# Editing a nanobody against barstar

The target is barstar, the inhibitor of the ribonuclease barnase, from Actinomadura coerulea: MTSPPHWLTLTSDPVPGAVDGHACRTRAAFFHEAARALDLPDYFGHNWDALLDCLRDLDQPALTVARADELLAEEDPRDLAILLEILAEREVPTTFAAAPERMPVLRTRLAAALP

The starting nanobody is: EVQLQASGGGLVQAGGSLRLSCAASGRTSILPGIAWFRQAPGKEREFVTAIRWSDGSTSYTDSVKGRFTISRDNAKNTVYLEMNSLKPEDTAVYYCATSYSDDLRDLSDPSKLRYWGQGTQVTVSS

The predicted pose of the binder on its target:
């Protein structure tokens, strides 16, 4: 059984100040919310390659997602895999939160998206 | 990280055929597509063809349409470029490349590609 990587924490506890996965079911919505939450520069290009470049330049980036079972749920599963690869490069401390009843959905999606 | 290796080049007579391979290794499940570029001596690198993984859509530069075919083998994480009816002007070093974008327009723009394989030489004699 594959454990989450050490930079990724799964929880059912409330996570204040988080990016809301319900609001980020699409790629475009996620880039908008991530730009706000990570304070990305105005020239951020709203694509995965741009996100990777921005994360490399940030000092101690961290990401928290509420309702993470819904994150990118309207997109091809490859999008979640790309996000996880980008976060893994810097081992960006990341917390994915989901209600206890939704945690199996989240874990299934993560198992498919992680290496 | 993703690593790409192009192979299969060689010397062939005009009108002949070659098949190039681009083998991907590393975290290949995240590859949204693969593009082929080529560079002739003294010229800039130019787009040849690309394939999007999700739906198999392809794009070709005009000079190779009908002669070249891009395809994929998901089981081997390999993209093939079948080159038929080769002409001396097809002589070049051929490169495969990718990024996180699945937009065929981005795959045709060398400035938007993040990972490049080593090239393989194709020489077409008269």
């Amino acid at each position: 059984m594959t454990s989450p990587p050490h930079w990724l924490t799964l929880t059912s506890d409330p996570v204040p100040g988080a990016v809301d996965g319900h609001a980020c079911r699409t790629r475009a919505a996620f880039f908008h919310e991530a730009a706000r939450a990570l304070d990305l520069p105005d020239y951020f290009g709203h694509n995965w390659d741009a996100l990777l470049d921005c994360l490399r330049d940030l000092d101690q980036p961290a990401l928290t997602v509420a309702r993470a079972d819904e994150l990118l749920a309207e997109e091809d599963p490859r999008d979640l895999a790309i996000l996880l690869e980008i976060l893994a490069e810097r081992e960006v401390p990341t917390t994915f939160a989901a209600a206890p009843e939704r945690m199996p959905v989240l874990r299934t999606r993560l198992a498919a998206a992680l290496p | 990280e993703v690593q790409l290796q192009a192979s299969g080049g060689g010397l062939v007579q005009a009108g002949g055929s070659l098949r190039l391979s681009c083998a991907a290794s590393g975290r290949t499940s995240i590859l949204p597509g693969i593009a082929w570029f080529r560079q002739a001596p003294g010229k800039e690198r130019e787009f040849v063809t690309a394939i999007r993984w999700s739906d198999g859509s392809t794009s070709y530069t005009d000079s190779v349409k009908g002669r070249f075919t891009i395809s994929r083998d998901n089981a081997k994480n390999t993209v093939y470029l079948e080159m038929n009816s080769l002409k001396p002007e097809d002589t070049a070093v051929y490169y495969c490349a990718t990024s996180y974008s699945d937009d065929l327009r981005d795959l045709s723009d060398p400035s938007k590609l993040r990972y490049w394989g080593q090239g393989t030489q194709v020489t077409v004699s008269s």

The site is mostly helical. Target Trp48, Leu52, Ile82 and Ile86 offer hydrophobic surface, alongside acidic Asp49, Asp53 and Glu85 and basic Arg27, Arg56 and Arg78. The binder's CDR1 loop lies along target Arg78, Ala81 and Glu85, while CDR3 reaches the region around Asp49. Numbering is sequential along each chain and follows no antibody scheme.

All structures and binding changes here come from a prediction model's assessment of each interface, not from measurement. Each variant is built on and compared with the reference, the best design so far, which changes only when a variant comes out ahead.

1. With Arg27Tyr and Ile30Tyr in CDR1, predicted affinity falls. In the reference, binder Arg27 forms a salt bridge with target Glu85 and rests against Pro115, while binder Ile30 meets Ala81 and Glu85. Tyrosine cannot supply that positive charge, but the variant has no reliable placement and neither edit can be blamed alone.

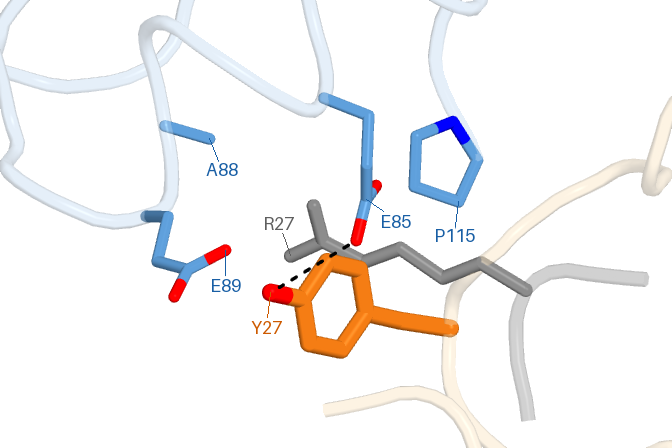
Arg27Tyr is shown with the old side chain gray, the new one orange, and target Glu85, Ala88, Glu89 and Pro115 blue. Dashes in these pictures mark polar contacts in a single prediction; some don't hold up in repeat predictions, and the text doesn't count them.

2. Pro32Leu, also in CDR1, is predicted to bind more weakly. The proline only grazes target Arg78. Leucine is larger and frees the backbone, but its position is uncertain, so contacts do not explain the loss.

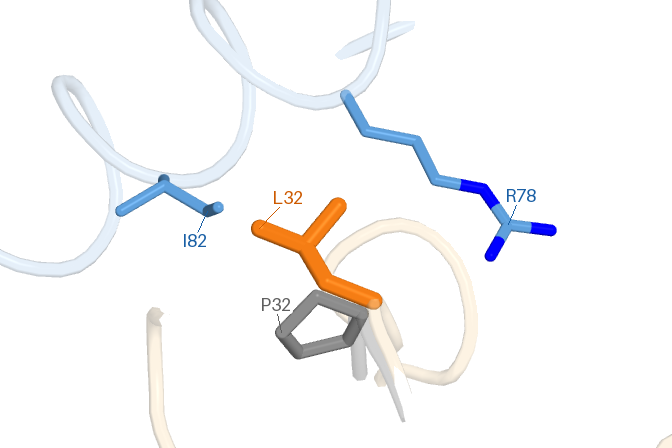
Pro32Leu is shown with target Arg78 and Ile82.

3. Tyr100Arg in CDR3 reduces predicted binding. The tyrosine lies against target Trp48, Asp49, Ile82 and Ile86, and its backbone hydrogen-bonds to Asp49. The arginine cannot be placed with confidence; a flexible, charged side chain probably suits this largely hydrophobic patch poorly.

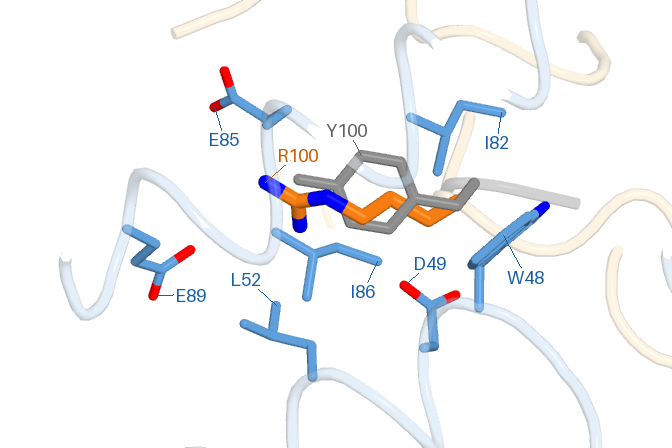
Tyr100Arg appears among target residues including Trp48, Asp49, Ile82 and Ile86.

4. Asp102Gly in CDR3 leaves predicted binding about the same. The salt bridge to target Arg27 disappears, and glycine just brushes target Arg78. Binder Trp53 loses its contact with Arg78, binder Arg114 loses a hydrogen bond to the Asp49 backbone, and binder Glu1 nears the like-charged target Glu89. The lost contacts seem dispensable here.

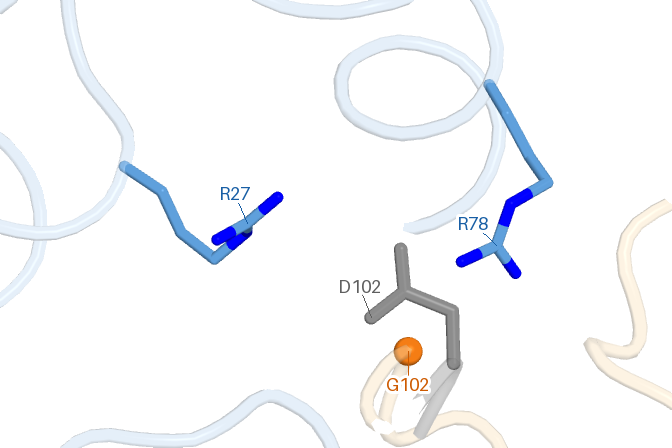
Asp102Gly is shown with target Arg27 and Arg78.

5. With Tyr100Trp, predicted affinity holds roughly steady. Tryptophan keeps the backbone hydrogen bond and the packing with target Asp49 and Ile82, trading Trp48 and Ile86 for Glu85. Binder Ile30 also gains contact with target Arg78. A larger aromatic ring appears tolerated, but tyrosine stays.

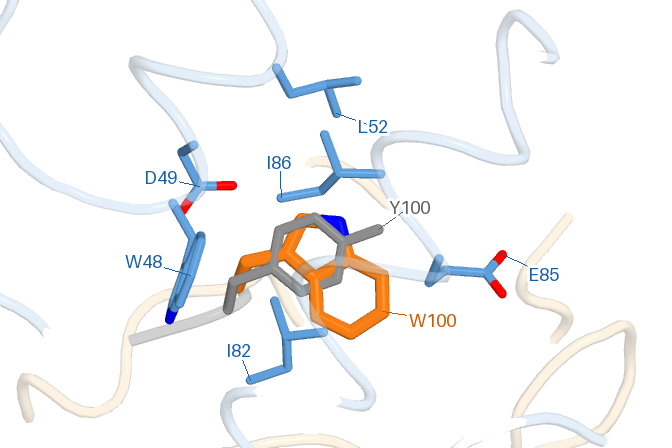
Tyr100Trp appears with target residues including Trp48, Asp49, Ile82 and Glu85.

6. Pro32Ile comes out behind in the prediction. Proline's light touch on target Arg78 gives way to an arrangement too uncertain to interpret. A beta-branched side chain may fit this loop badly, though no contact shows it.

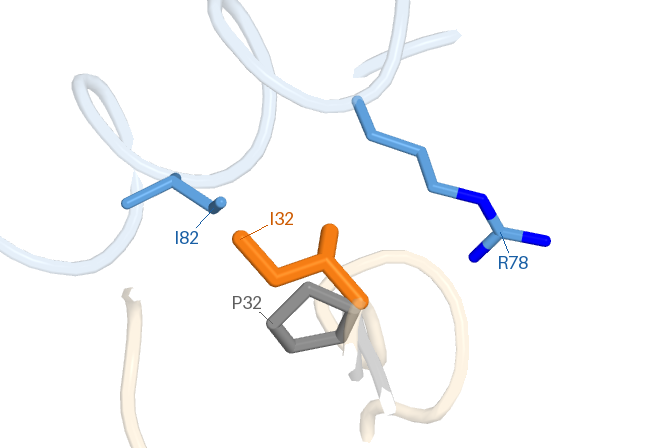
Pro32Ile is shown with target Arg78 and Ile82.

7. With Ser29Asn and Leu31Ile in CDR1, predicted affinity rises sharply. Binder Ser29 hardly reaches target Arg78, whereas Asn29 hydrogen-bonds to the backbone of target Ala112. Binder position 31 keeps its backbone hydrogen bond to Arg78. Asparagine's longer reach is a plausible cause, but the edits are not tested separately. Both enter the reference.

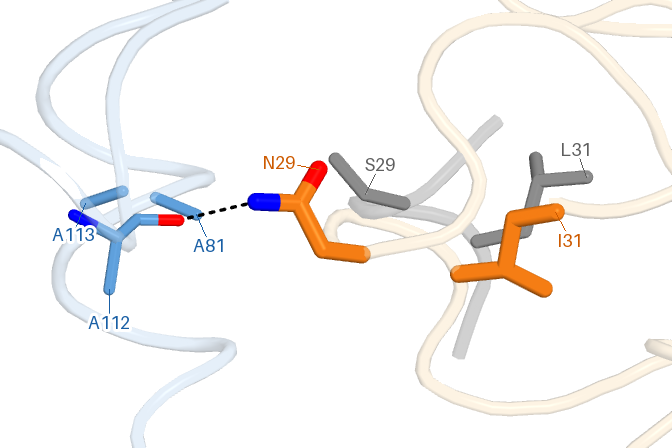
Ser29Asn and Leu31Ile are shown with target Ala81, Ala112 and Ala113.

8. Ser54Thr in CDR2 leaves predicted binding essentially unchanged. With its extra methyl group, threonine packs against target Asp76, which serine only skims. Added contact need not bring an advantage, and the edit is not kept.

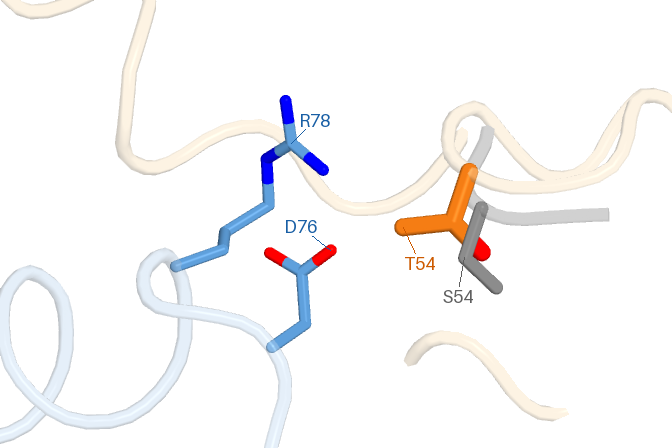
Ser54Thr appears with target Asp76 and Arg78.

9. Tyr115Arg in CDR3 comes out about level in the prediction. Neither residue makes lasting contact with the target, which probably explains why such different chemistry matters so little.

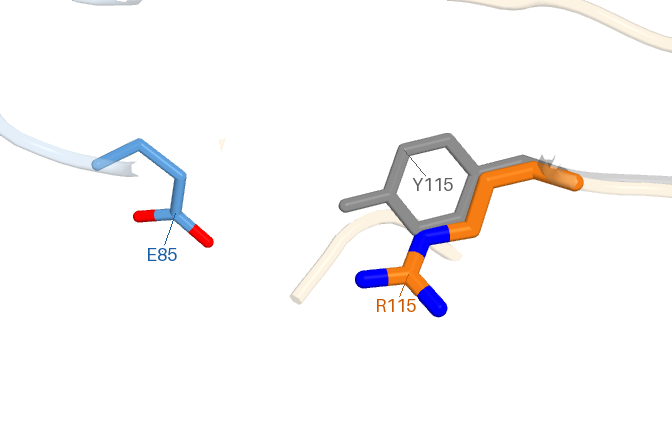
Tyr115Arg is shown with target Glu85.

10. Tyr100His is predicted to bind far more weakly. Histidine retains the backbone hydrogen bond and contact with target Trp48, Asp49 and Ile82, and even adds a hydrogen bond to Asp49, but it loses Ile86. The smaller, more polar ring likely covers the hydrophobic patch less well.

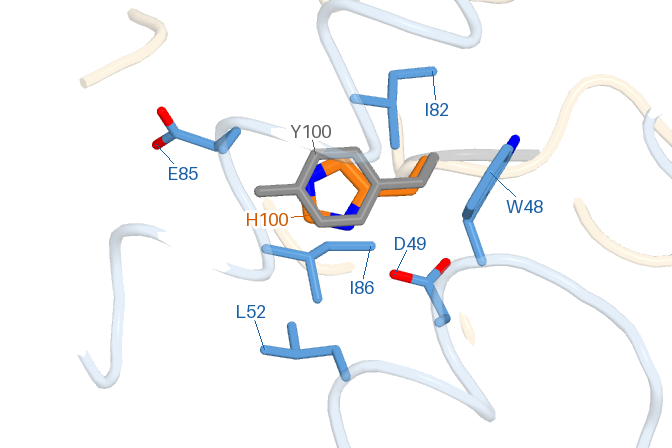
Tyr100His appears among target residues including Trp48, Asp49, Ile82 and Ile86.

11. Pairing Tyr100Phe with Arg114Asn in CDR3 greatly reduces predicted binding. In the reference, binder Arg114 forms salt bridges with target Asp49 and Asp53, hydrogen-bonds to the Asp49 backbone and leans on Leu52, despite nearby Arg56. Asparagine removes the charge, and phenylalanine removes tyrosine's hydroxyl. The charge seems the greater loss, but the variant has no dependable structure and the edits are confounded.

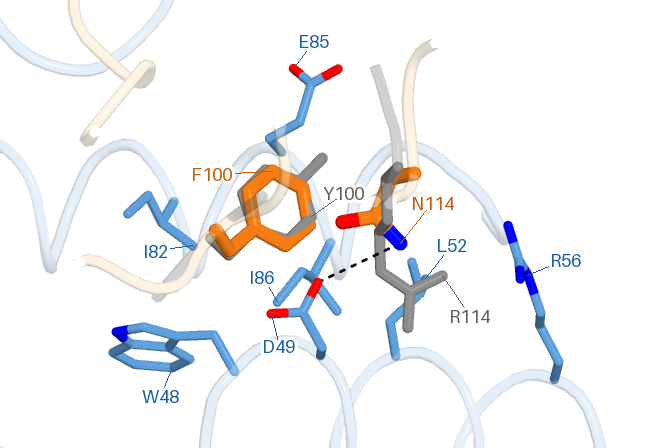
Tyr100Phe and Arg114Asn are shown with target residues including Trp48, Asp49, Leu52 and Arg56.

12. Ile30Thr in CDR1 increases predicted affinity and joins the reference. Threonine touches the same target residues as isoleucine, Ala81, Ile82 and Glu85, while binder Arg27 gains packing against Glu85. A smaller, partly polar side chain may sit more comfortably beside that acid.

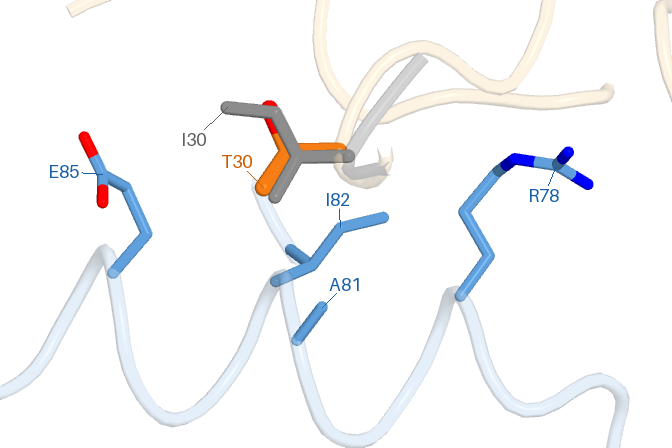
Ile30Thr appears with target Arg78, Ala81, Ile82 and Glu85.

13. With Ser99Ile and Asp102Met in CDR3, predicted affinity falls steeply. Binder Ser99 lightly touches target Asp49 and binder Asp102 pairs with target Arg27; neither replacement can be located reliably. Since glycine at 102 is tolerated in variant 4, added hydrophobic bulk at either position is a likelier cause than the missing salt bridge alone.

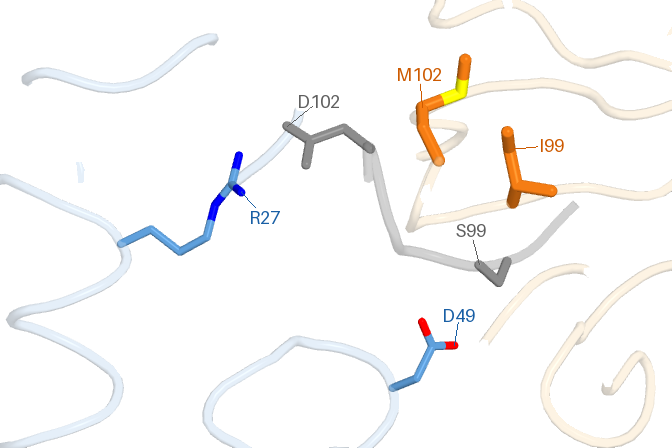
Ser99Ile and Asp102Met are laid onto the earlier design's pose, with target Arg27 and Asp49.

14. Thr30Leu with Arg114Ile comes out far behind in the prediction. Leucine keeps threonine's partners. Isoleucine still touches target Asp49 and Leu52, but loses the hydrogen bond and the salt bridges to Asp49 and Asp53. Binder Asn29 and Trp53 also let go of target Ala112 and Arg78, respectively. Packing apparently cannot replace charge at 114, although Leu30 may share the blame.

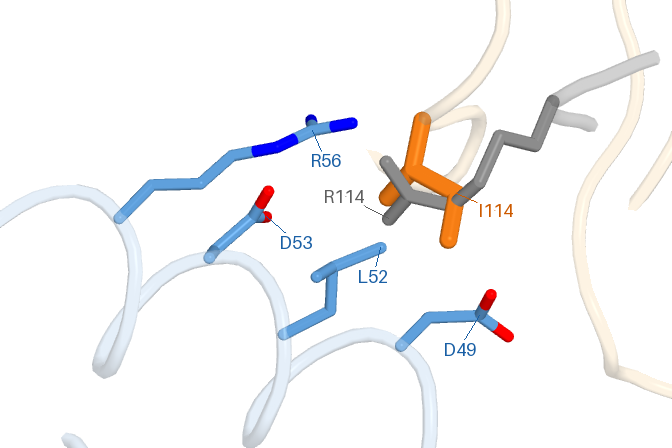
Arg114Ile is shown with target Asp49, Leu52, Asp53 and Arg56.

15. Predicted affinity decreases greatly with Asn29Asp and Arg114Thr. Aspartate lacks asparagine's amide donor and loses the bond to target Ala112, merely grazing Arg78 and Ala81. Threonine hydrogen-bonds to target Asp49 but makes no salt bridges. Binder Trp53 also parts from target Arg78, and binder Asp102 from target Arg27. Either edit could drive the decline.

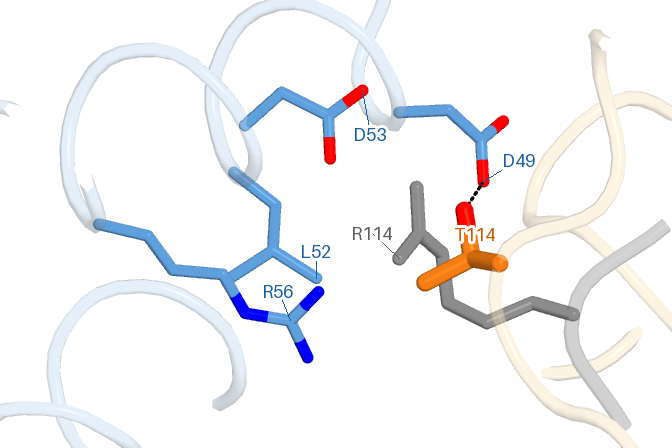
Arg114Thr appears with target Asp49, Leu52, Asp53 and Arg56.

16. Pro32Leu improves predicted binding and is carried forward. Where proline scarcely meets target Arg78, leucine packs against both Arg78 and Ile82, and the backbone of binder Thr28 gains a hydrogen bond to Arg78. The same edit comes out behind in variant 2. The intervening edits at binder positions 29 to 31 presumably let the loop accommodate it, so an edit's value can depend on its neighbours.

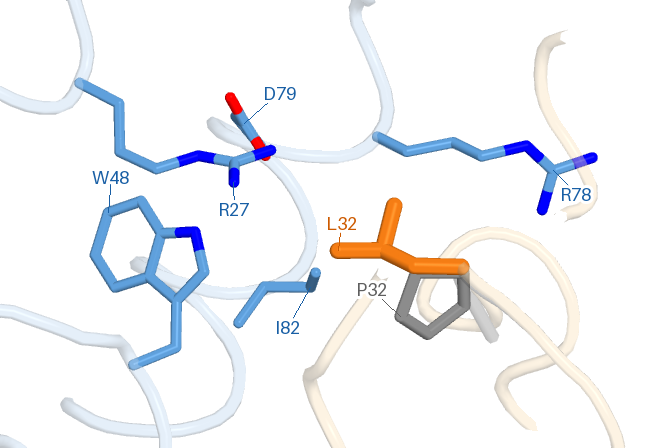
Pro32Leu is shown with target Arg27, Trp48, Arg78, Asp79 and Ile82.

17. With Tyr100Phe, predicted binding is about unchanged, and tyrosine stays. Phenylalanine keeps the backbone hydrogen bond and contact with target Trp48, Ile82 and Ile86, while giving up packing against Asp49 and Leu52. The hydroxyl seems unnecessary. This points to Arg114Asn as the main problem in variant 11, although CDR1 differs between the two.

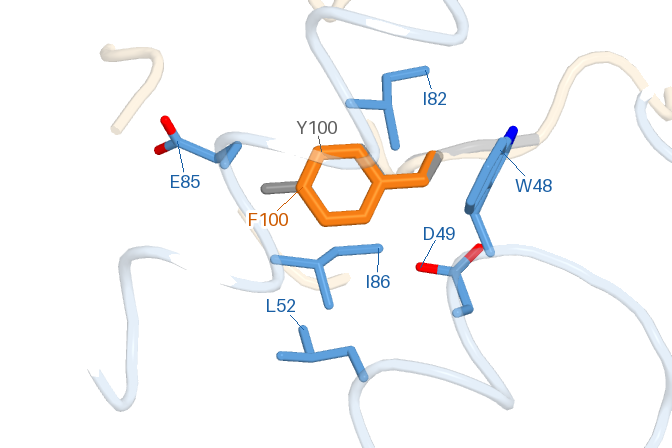
Tyr100Phe appears among target residues including Trp48, Leu52, Ile82 and Ile86.

The best design carries Ser29Asn, Ile30Thr, Leu31Ile and Pro32Leu. Its interface is modelled with confidence, and it is predicted to bind far more tightly than the starting nanobody.

Its sequence is: EVQLQASGGGLVQAGGSLRLSCAASGRTNTILGIAWFRQAPGKEREFVTAIRWSDGSTSYTDSVKGRFTISRDNAKNTVYLEMNSLKPEDTAVYYCATSYSDDLRDLSDPSKLRYWGQGTQVTVSS

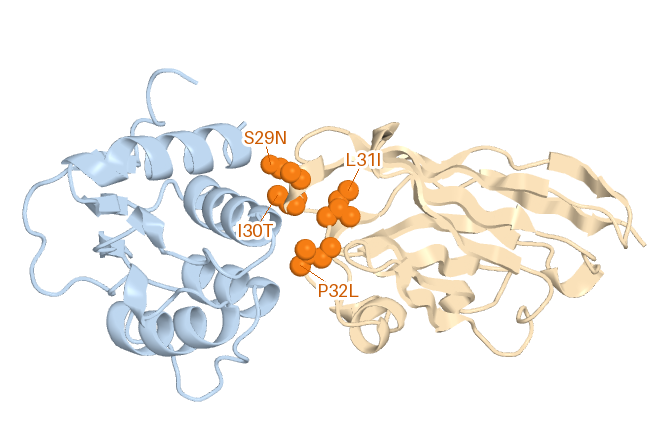
The whole final complex shows the target in pale blue and the binder in pale orange, with side chains that differ from the start as orange spheres.

Against this target, the predictions favor two anchors in CDR3. Binder position 100 needs a hydrophobic aromatic ring over the patch around target Ile82: tyrosine, phenylalanine and tryptophan serve about equally, while histidine and arginine are best avoided. Position 114 is best left as arginine, pairing with target Asp49 and Asp53. Every variant that replaces it falls far behind, though each also carries a second edit.

The predicted gains come from CDR1. The favored loop keeps binder Arg27 against target Glu85, places asparagine at 29 to reach the target Ala112 backbone, and has a small threonine at 30 against target Ala81 and Ile82. Isoleucine at 31 holds target Arg78 through its backbone. Leucine at 32 adds packing with target Arg78 and Ile82, but helps only in the edited loop. The single edits at binder positions 54, 102 and 115 make little difference, whereas tyrosines at both 27 and 30, or hydrophobic bulk at both 99 and 102, are combinations to avoid.